User: The target is a cupin type-2 domain-containing protein from Actinomycetes.

Target sequence: MVAESSEHVDYVRADAQPPRLWRHEDLAQEYPGQRGRWIIPPDPRGWSGILLAEWELTKAGWEDVHPQDETNYVLDGELHVETGGSTVIARKGDSVQVVAGQIGRYWAPRYARMLTVQGPNPTGIEAPPGTHWDIETDGS

Starting minibinder: DYERKAERLFRRYNRLVTEAMDDANEASGGEPLTLEQIRALYERTYPLKEKYEREMEELEAAR

Co-folded model of the target and the binder:
């Protein structure tokens, strides 16, 4: 006979969480030559931590402005970044930041893949929509 | 056709947002935008995004 009281304990742990996995192949095309997805999305109530997303550009560019700092870590390729009248090229292993409120222009003449880390944004104000452009291959 | 109409809708939307962003940058004198200025830019541009999304939904439904 199974003893009920002496062997019964509450082993249910409601707070256990499995690992969460985001796969690269699950990026969604947002524009021609631009794919991305949130990993940690913005919180409209405000956040003191980070937002996190993976994104990539292929012969394309993107321009936006955020109420929070945006730091891009380059996973592959070459990302051009223009902000405050200056341009840099970030390559695999480099990080580049555009500060809160400053317009950032990001483009990849061939390809760039980034992990973007942004924040904090204590107010939760949403960023305005950004703009996208294509980069034509110059055959001249 | 669908591809031509979709491209026209996108180009118009993109141009309007670019104009709004350029206007904000000029008004700030090239300095980082304040939270109030970012909120104003959002309020000007978010309706443009919503209109574009509705127009694309209508175009897709008619495809």

Reply: All structures and binding effects discussed here are predicted, not measured.

User: The first step is Asn14Leu/Thr45Met. The binder's Asn14 touches target Thr131 and hydrogen-bonds to the His132 backbone, while its Thr45 rests on target Pro129. Which binds more tightly, variant or starting design?

Reply: The starting design, by a wide predicted margin, so it remains the baseline. Met45 adds target Pro128, but Leu14 only grazes its neighbors. Leucine's side chain cannot hydrogen-bond, which probably contributes.

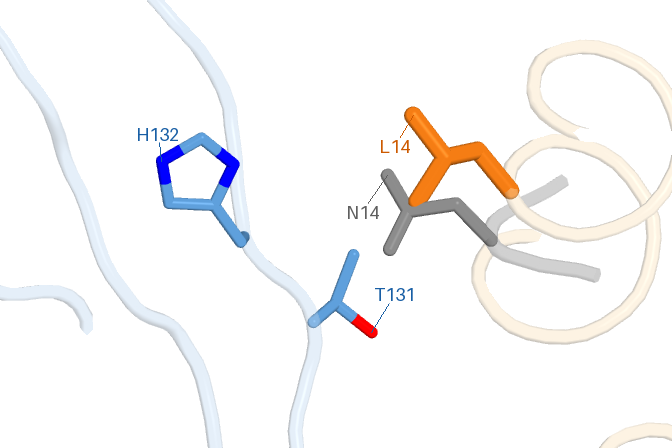
Asn14Leu beside target Thr131 and His132, with the old side chain gray, the new one orange and target residues blue. These views use one predicted model apiece and draw its polar contacts as dashes; the discussion ignores those that don't recur across predictions.

User: Ile38 lies against target Pro67 and Pro128, and Leu41 against Pro128. Does Ile38Tyr/Leu41Val change the binder's hold?

Reply: Yes, it is predicted to lose much of its hold. No reliable bound arrangement emerges. Enlarging one side chain and shortening the other may spoil the fit against the prolines.

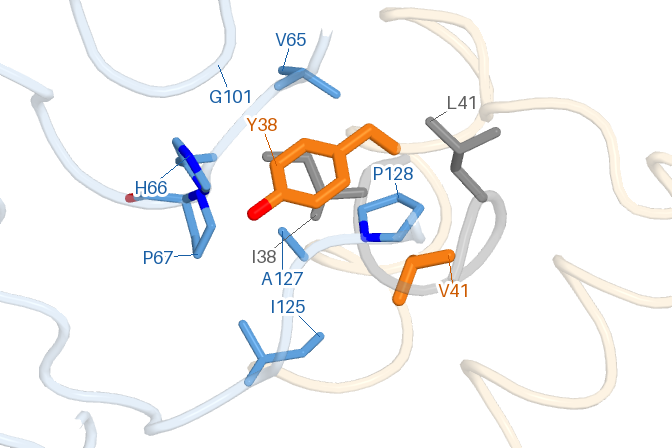
Ile38Tyr/Leu41Val near target Pro67 and Pro128.

User: Leu35 contacts target Pro67 and Ile125, and Tyr46 just brushes Pro129. What is expected of Leu35Asp/Tyr46Lys?

Reply: Binding likely improves, and this becomes the baseline. Asp35 keeps only target Ile125, and Lys46 has no steady partner. Other contacts shift both ways, leaving the gain unexplained.

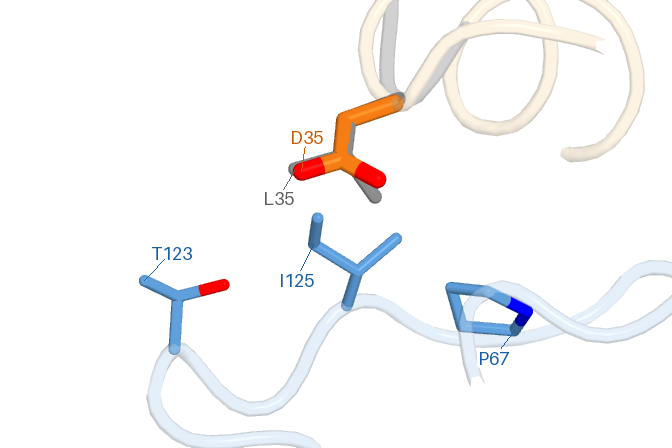
Leu35Asp with target Pro67, Thr123 and Ile125.

User: Phe10 now touches target Tyr31, and Ile38 touches Pro67. Is Phe10Tyr/Ile38Met a stronger binder?

Reply: No, it is predicted to bind about as well, so the baseline stays. Tyr10 adds a hydrogen bond to target His132, and Met38 trades Pro67 for Val65 and Pro128. Losses elsewhere may offset these gains.

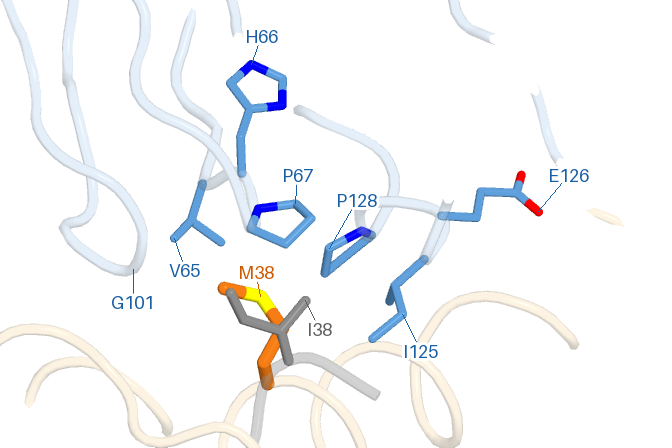
Ile38Met among target Val65, Pro67 and Pro128.

User: Met21 meets target Glu63, Asp64 and Thr131, while Arg39 lies on Ile125. Which binds more tightly, Met21Leu/Arg39Ala or the baseline?

Reply: The baseline, in the predictions. Leu21 retains only target Glu63, and Ala39 has no lasting contact. Both side chains probably lack the reach of those they replace.

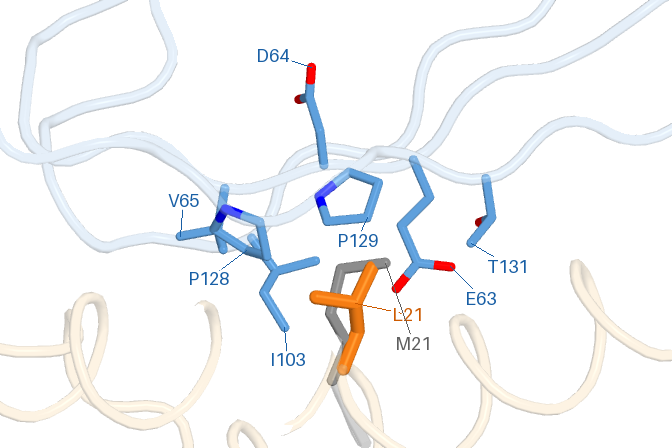
Met21Leu near target Glu63, Asp64 and Thr131.

User: Asn14Tyr/Leu41Trp replaces the hydrogen-bond partner of target His132 and a leucine against Pro128. Does the hold change?

Reply: Yes, the predicted hold is far weaker, with no dependable placement on the target. Either large ring could crowd its site.

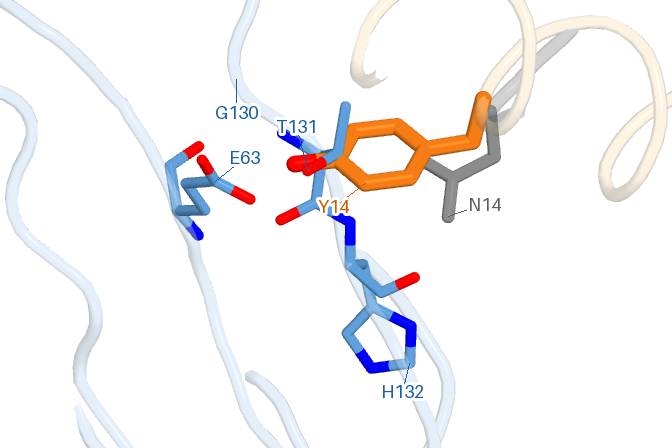
Asn14Tyr, overlaid on the earlier design's pose, near target Thr131 and His132.

User: What is expected of Asn14Thr/Arg39Lys? Asn14 engages target Thr131 and His132, and Arg39 touches Ile125.

Reply: Binding is likely impaired. Lys39 keeps target Ile125 and Thr14 keeps Thr131, but the His132 hydrogen bond disappears. Threonine, though polar, may be too short to make it.

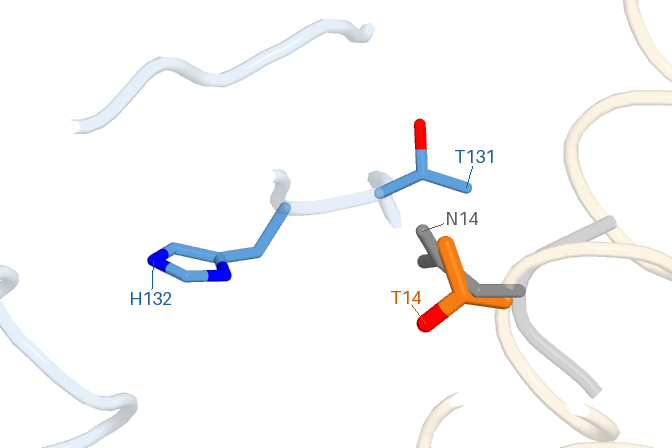
Asn14Thr beside target Thr131 and His132.

User: Is Met21Arg/Leu41Tyr stronger? Met21 contacts target Glu63, Asp64 and Thr131, and Leu41 contacts Pro128.

Reply: No, it is predicted to be much weaker, and its position on the target is uncertain. Every variant replacing Leu41 so far shares that problem, suggesting that leucine's fit matters, although each carries a second mutation.

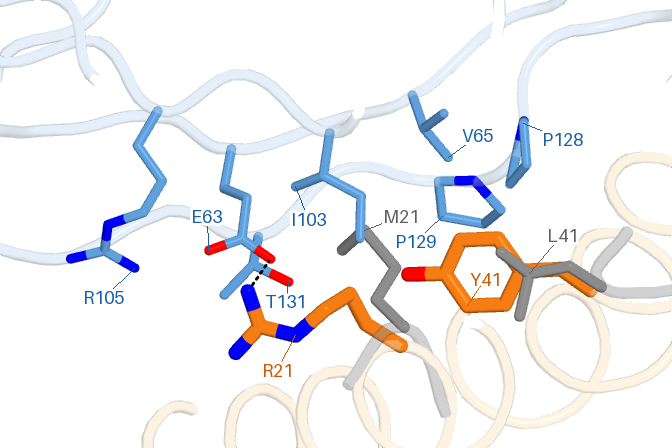
Met21Arg/Leu41Tyr near target Glu63, Ile103 and Pro128.

User: Glu36 has no steady target contact, whereas Tyr42 lies against and hydrogen-bonds to target Glu126. Which binds more tightly, Glu36Asp/Tyr42Asn or the baseline?

Reply: Neither; their predicted binding is equivalent, and the baseline stays. Asp36 also lacks a partner. Asn42 bonds to the target's Glu126 backbone and touches Pro128, so the aromatic ring seems dispensable.

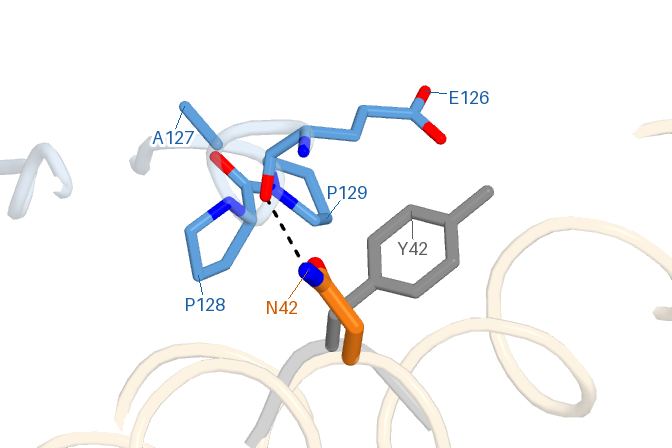
Tyr42Asn beside target Glu126 and Pro128.

User: Val17 sits against target Pro129 and Thr131, and Asp35 against Ile125. Does Val17Met/Asp35Phe alter the hold?

Reply: Yes, the modelled hold drops sharply. Both new residues keep those partners, but binder Asn14 and Met21 lose target Thr131, and Arg39 loses Ile125. The extra bulk may displace neighbors, although some contacts form elsewhere.

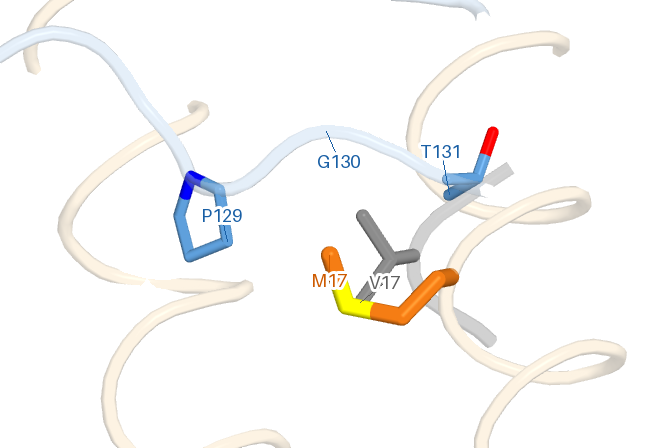
Val17Met against target Pro129 and Thr131.

User: Thr18 grazes target Glu63 and Thr131, and Tyr42 hydrogen-bonds to Glu126. What is expected of Thr18His/Tyr42Leu?

Reply: Binding likely improves, making this the baseline. His18 hydrogen-bonds to target Glu63, Leu42 nestles against Glu126 and Pro128, and binder Lys46 now forms a salt bridge with Glu126. Removing tyrosine may free that carboxylate for lysine, but either mutation could supply the gain.

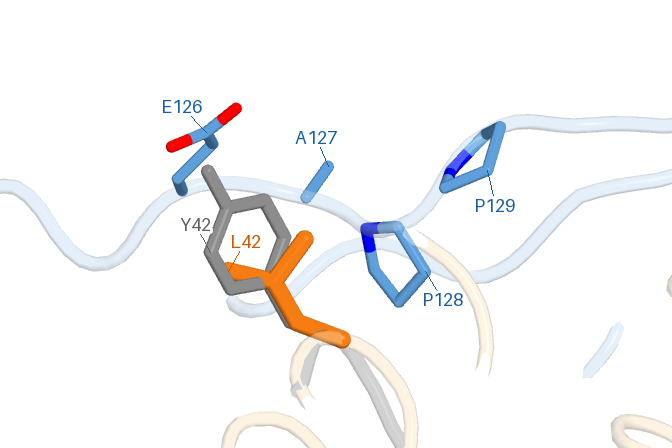
Tyr42Leu against target Glu126 and Pro128.

User: Met21 now touches target Glu63, Asp64 and Ile103, and Lys49 touches Pro129. Is Met21Lys/Lys49Tyr stronger?

Reply: No, it is predicted to be weaker. Lys21 forms a salt bridge with target Glu63 and hydrogen-bonds to its backbone and to Thr131, but loses Asp64 and Ile103. Tyr49 hardly reaches target Pro129. The lost packing may outweigh the polar gains.

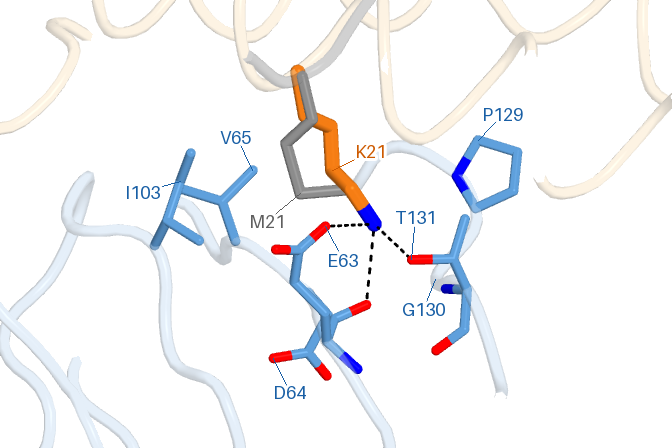
Met21Lys near target Glu63, Ile103 and Thr131.

User: Arg39 contacts target Ile125, and Leu42 contacts Glu126 and Pro128. Which binds more tightly, Arg39Glu/Leu42Glu or the baseline?

Reply: The baseline is predicted to. Those contacts persist, but Glu42 puts negative charge beside target Glu126, and the binder's Lys46 loses its salt bridge. Repulsion is a plausible cause.

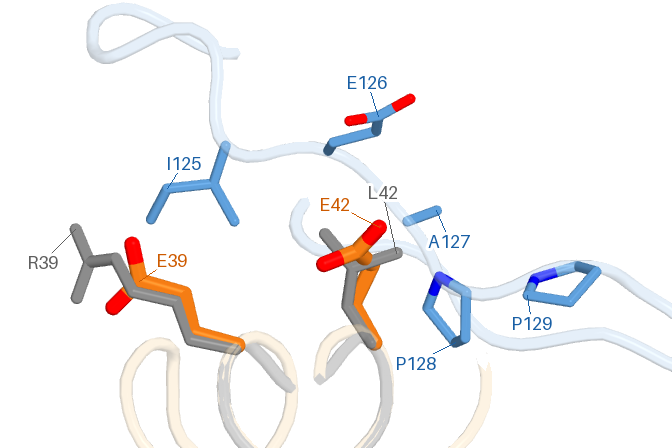
Arg39Glu/Leu42Glu along target Ile125, Glu126 and Pro128.

User: His18 hydrogen-bonds to target Glu63, and Leu42 rests on Glu126 and Pro128. Does His18Trp/Leu42Met hold differently?

Reply: Yes, its predicted hold is weaker. Met42 adds target Pro129, while Trp18 leans on Thr131 and gives up the Glu63 bond. That loss may matter, though the mutations cannot be separated.

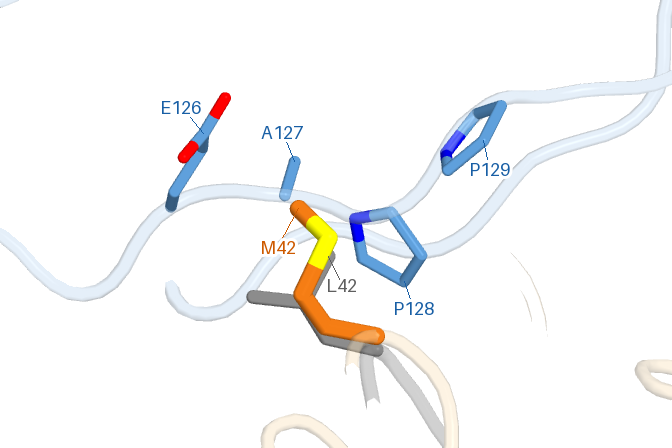
Leu42Met beside target Glu126, Pro128 and Pro129.

User: What is expected of Ile38His/Arg39Lys? Ile38 touches target Pro67 and Pro128, and Arg39 touches Ile125.

Reply: Binding is likely comparable, so the baseline stays. His38 exchanges the proline contacts for a hydrogen bond to the target's Glu126 backbone, and Lys39 has no stable partner. The new bond may make up for the lost packing.

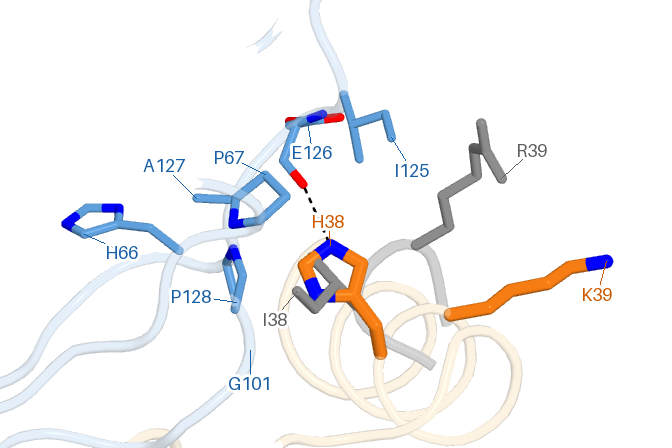
Ile38His/Arg39Lys near target Pro67, Ile125 and Glu126.

User: Met21 contacts target Glu63, Asp64 and Ile103, while Glu43 has no steady contact. Is Met21Arg/Glu43Ala stronger?

Reply: Yes, it is predicted to be stronger and becomes the baseline. Arg21 keeps methionine's partners, adds target Val65, forms a salt bridge with Glu63, and hydrogen-bonds to Thr131 and the Glu63 and Pro129 backbones. Binder His18 loses its bond, and Ala43 makes no steady contact. Arginine's long stem and branched, charged tip probably explain the gain, which also casts more suspicion on Leu41Tyr in the earlier pairing.

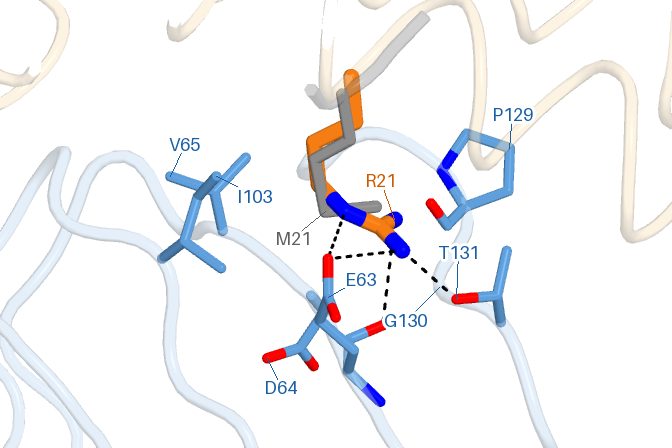
Met21Arg among target Glu63, Val65, Pro129 and Thr131.

User: Leu42 lies on target Glu126 and Pro128, and Thr45 on Pro129. Which binds more tightly, Leu42Ser/Thr45Glu or the baseline?

Reply: The baseline, by a large predicted margin. Ser42 touches target Pro128 and bonds to the Glu126 backbone, much as the tolerated asparagine did. Glu45 shifts to target Pro128, and binder Val17 and Arg21 lose contacts. A carboxylate against nonpolar prolines may be the bigger problem.

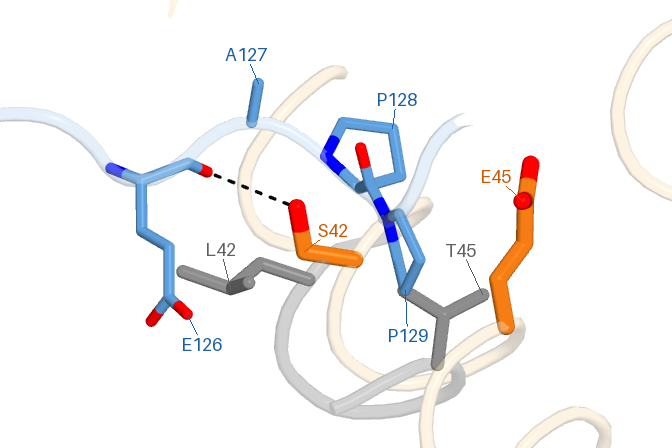
Leu42Ser/Thr45Glu along target Glu126, Pro128 and Pro129.

User: Asn14 bonds to target His132, and Arg21 links Glu63, Pro129 and Thr131. Does Asn14Gly/Arg21Lys change the hold?

Reply: Yes, it is predicted to loosen. Gly14 loses the His132 bond and may destabilize its helix. Lys21 keeps its bonds to target Glu63 and Thr131, but loses the Pro129 bond and most packing. Both changes could contribute, despite binder His18 regaining its Glu63 bond.

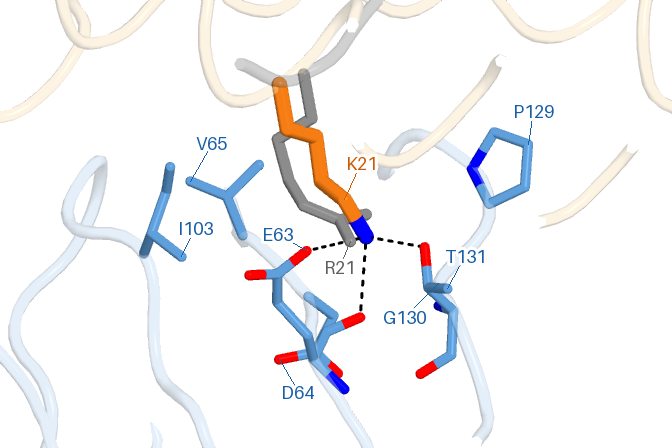
Arg21Lys near target Glu63, Pro129 and Thr131.

User: Which design is best overall, and what does this target want?

Reply: The best carries Thr18His/Met21Arg/Leu35Asp/Tyr42Leu/Glu43Ala/Tyr46Lys. It is predicted to bind far better than the start, with a confidently modelled interface.

Final sequence: DYERKAERLFRRYNRLVHEARDDANEASGGEPLTDEQIRALLARTKPLKEKYEREMEELEAAR

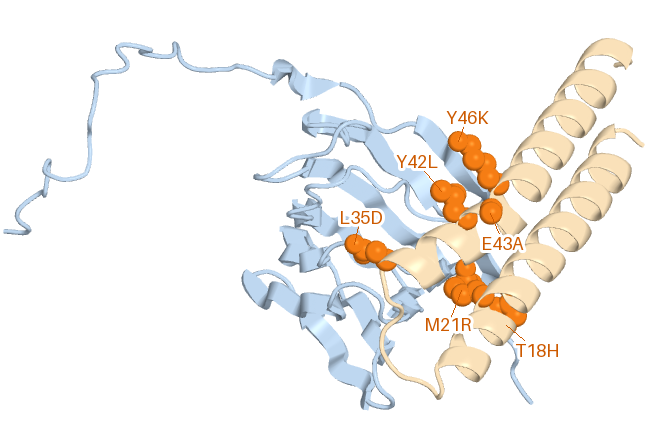
The final complex, with the target pale blue, the binder pale orange and side chains that differ from the start as orange spheres.

Since mutations came in pairs, individual preferences are inferences. On the binder's first helix, the predictions favor an aromatic residue at 10 against target Tyr31, Asn14 for the His132 backbone, compact Val17 by Pro129 and Thr131, and Arg21 at Glu63. Histidine at 18 accompanies a predicted gain, though its bond does not persist. In the loop, binder Leu33 pairs its backbone with target Gly101.

On the second helix, they favor Leu41 and Leu42 against target Pro128, small, uncharged Thr45 against Pro129, and Lys46 opposite Glu126. Binder positions 35 and 39 flank target Ile125, where aspartate and arginine serve, and position 38 appears to accept isoleucine, methionine or histidine.

The predictions argue against replacing Asn14 or Leu41, adding bulk at 17 and 35 together, or placing glutamate at 42 or 45.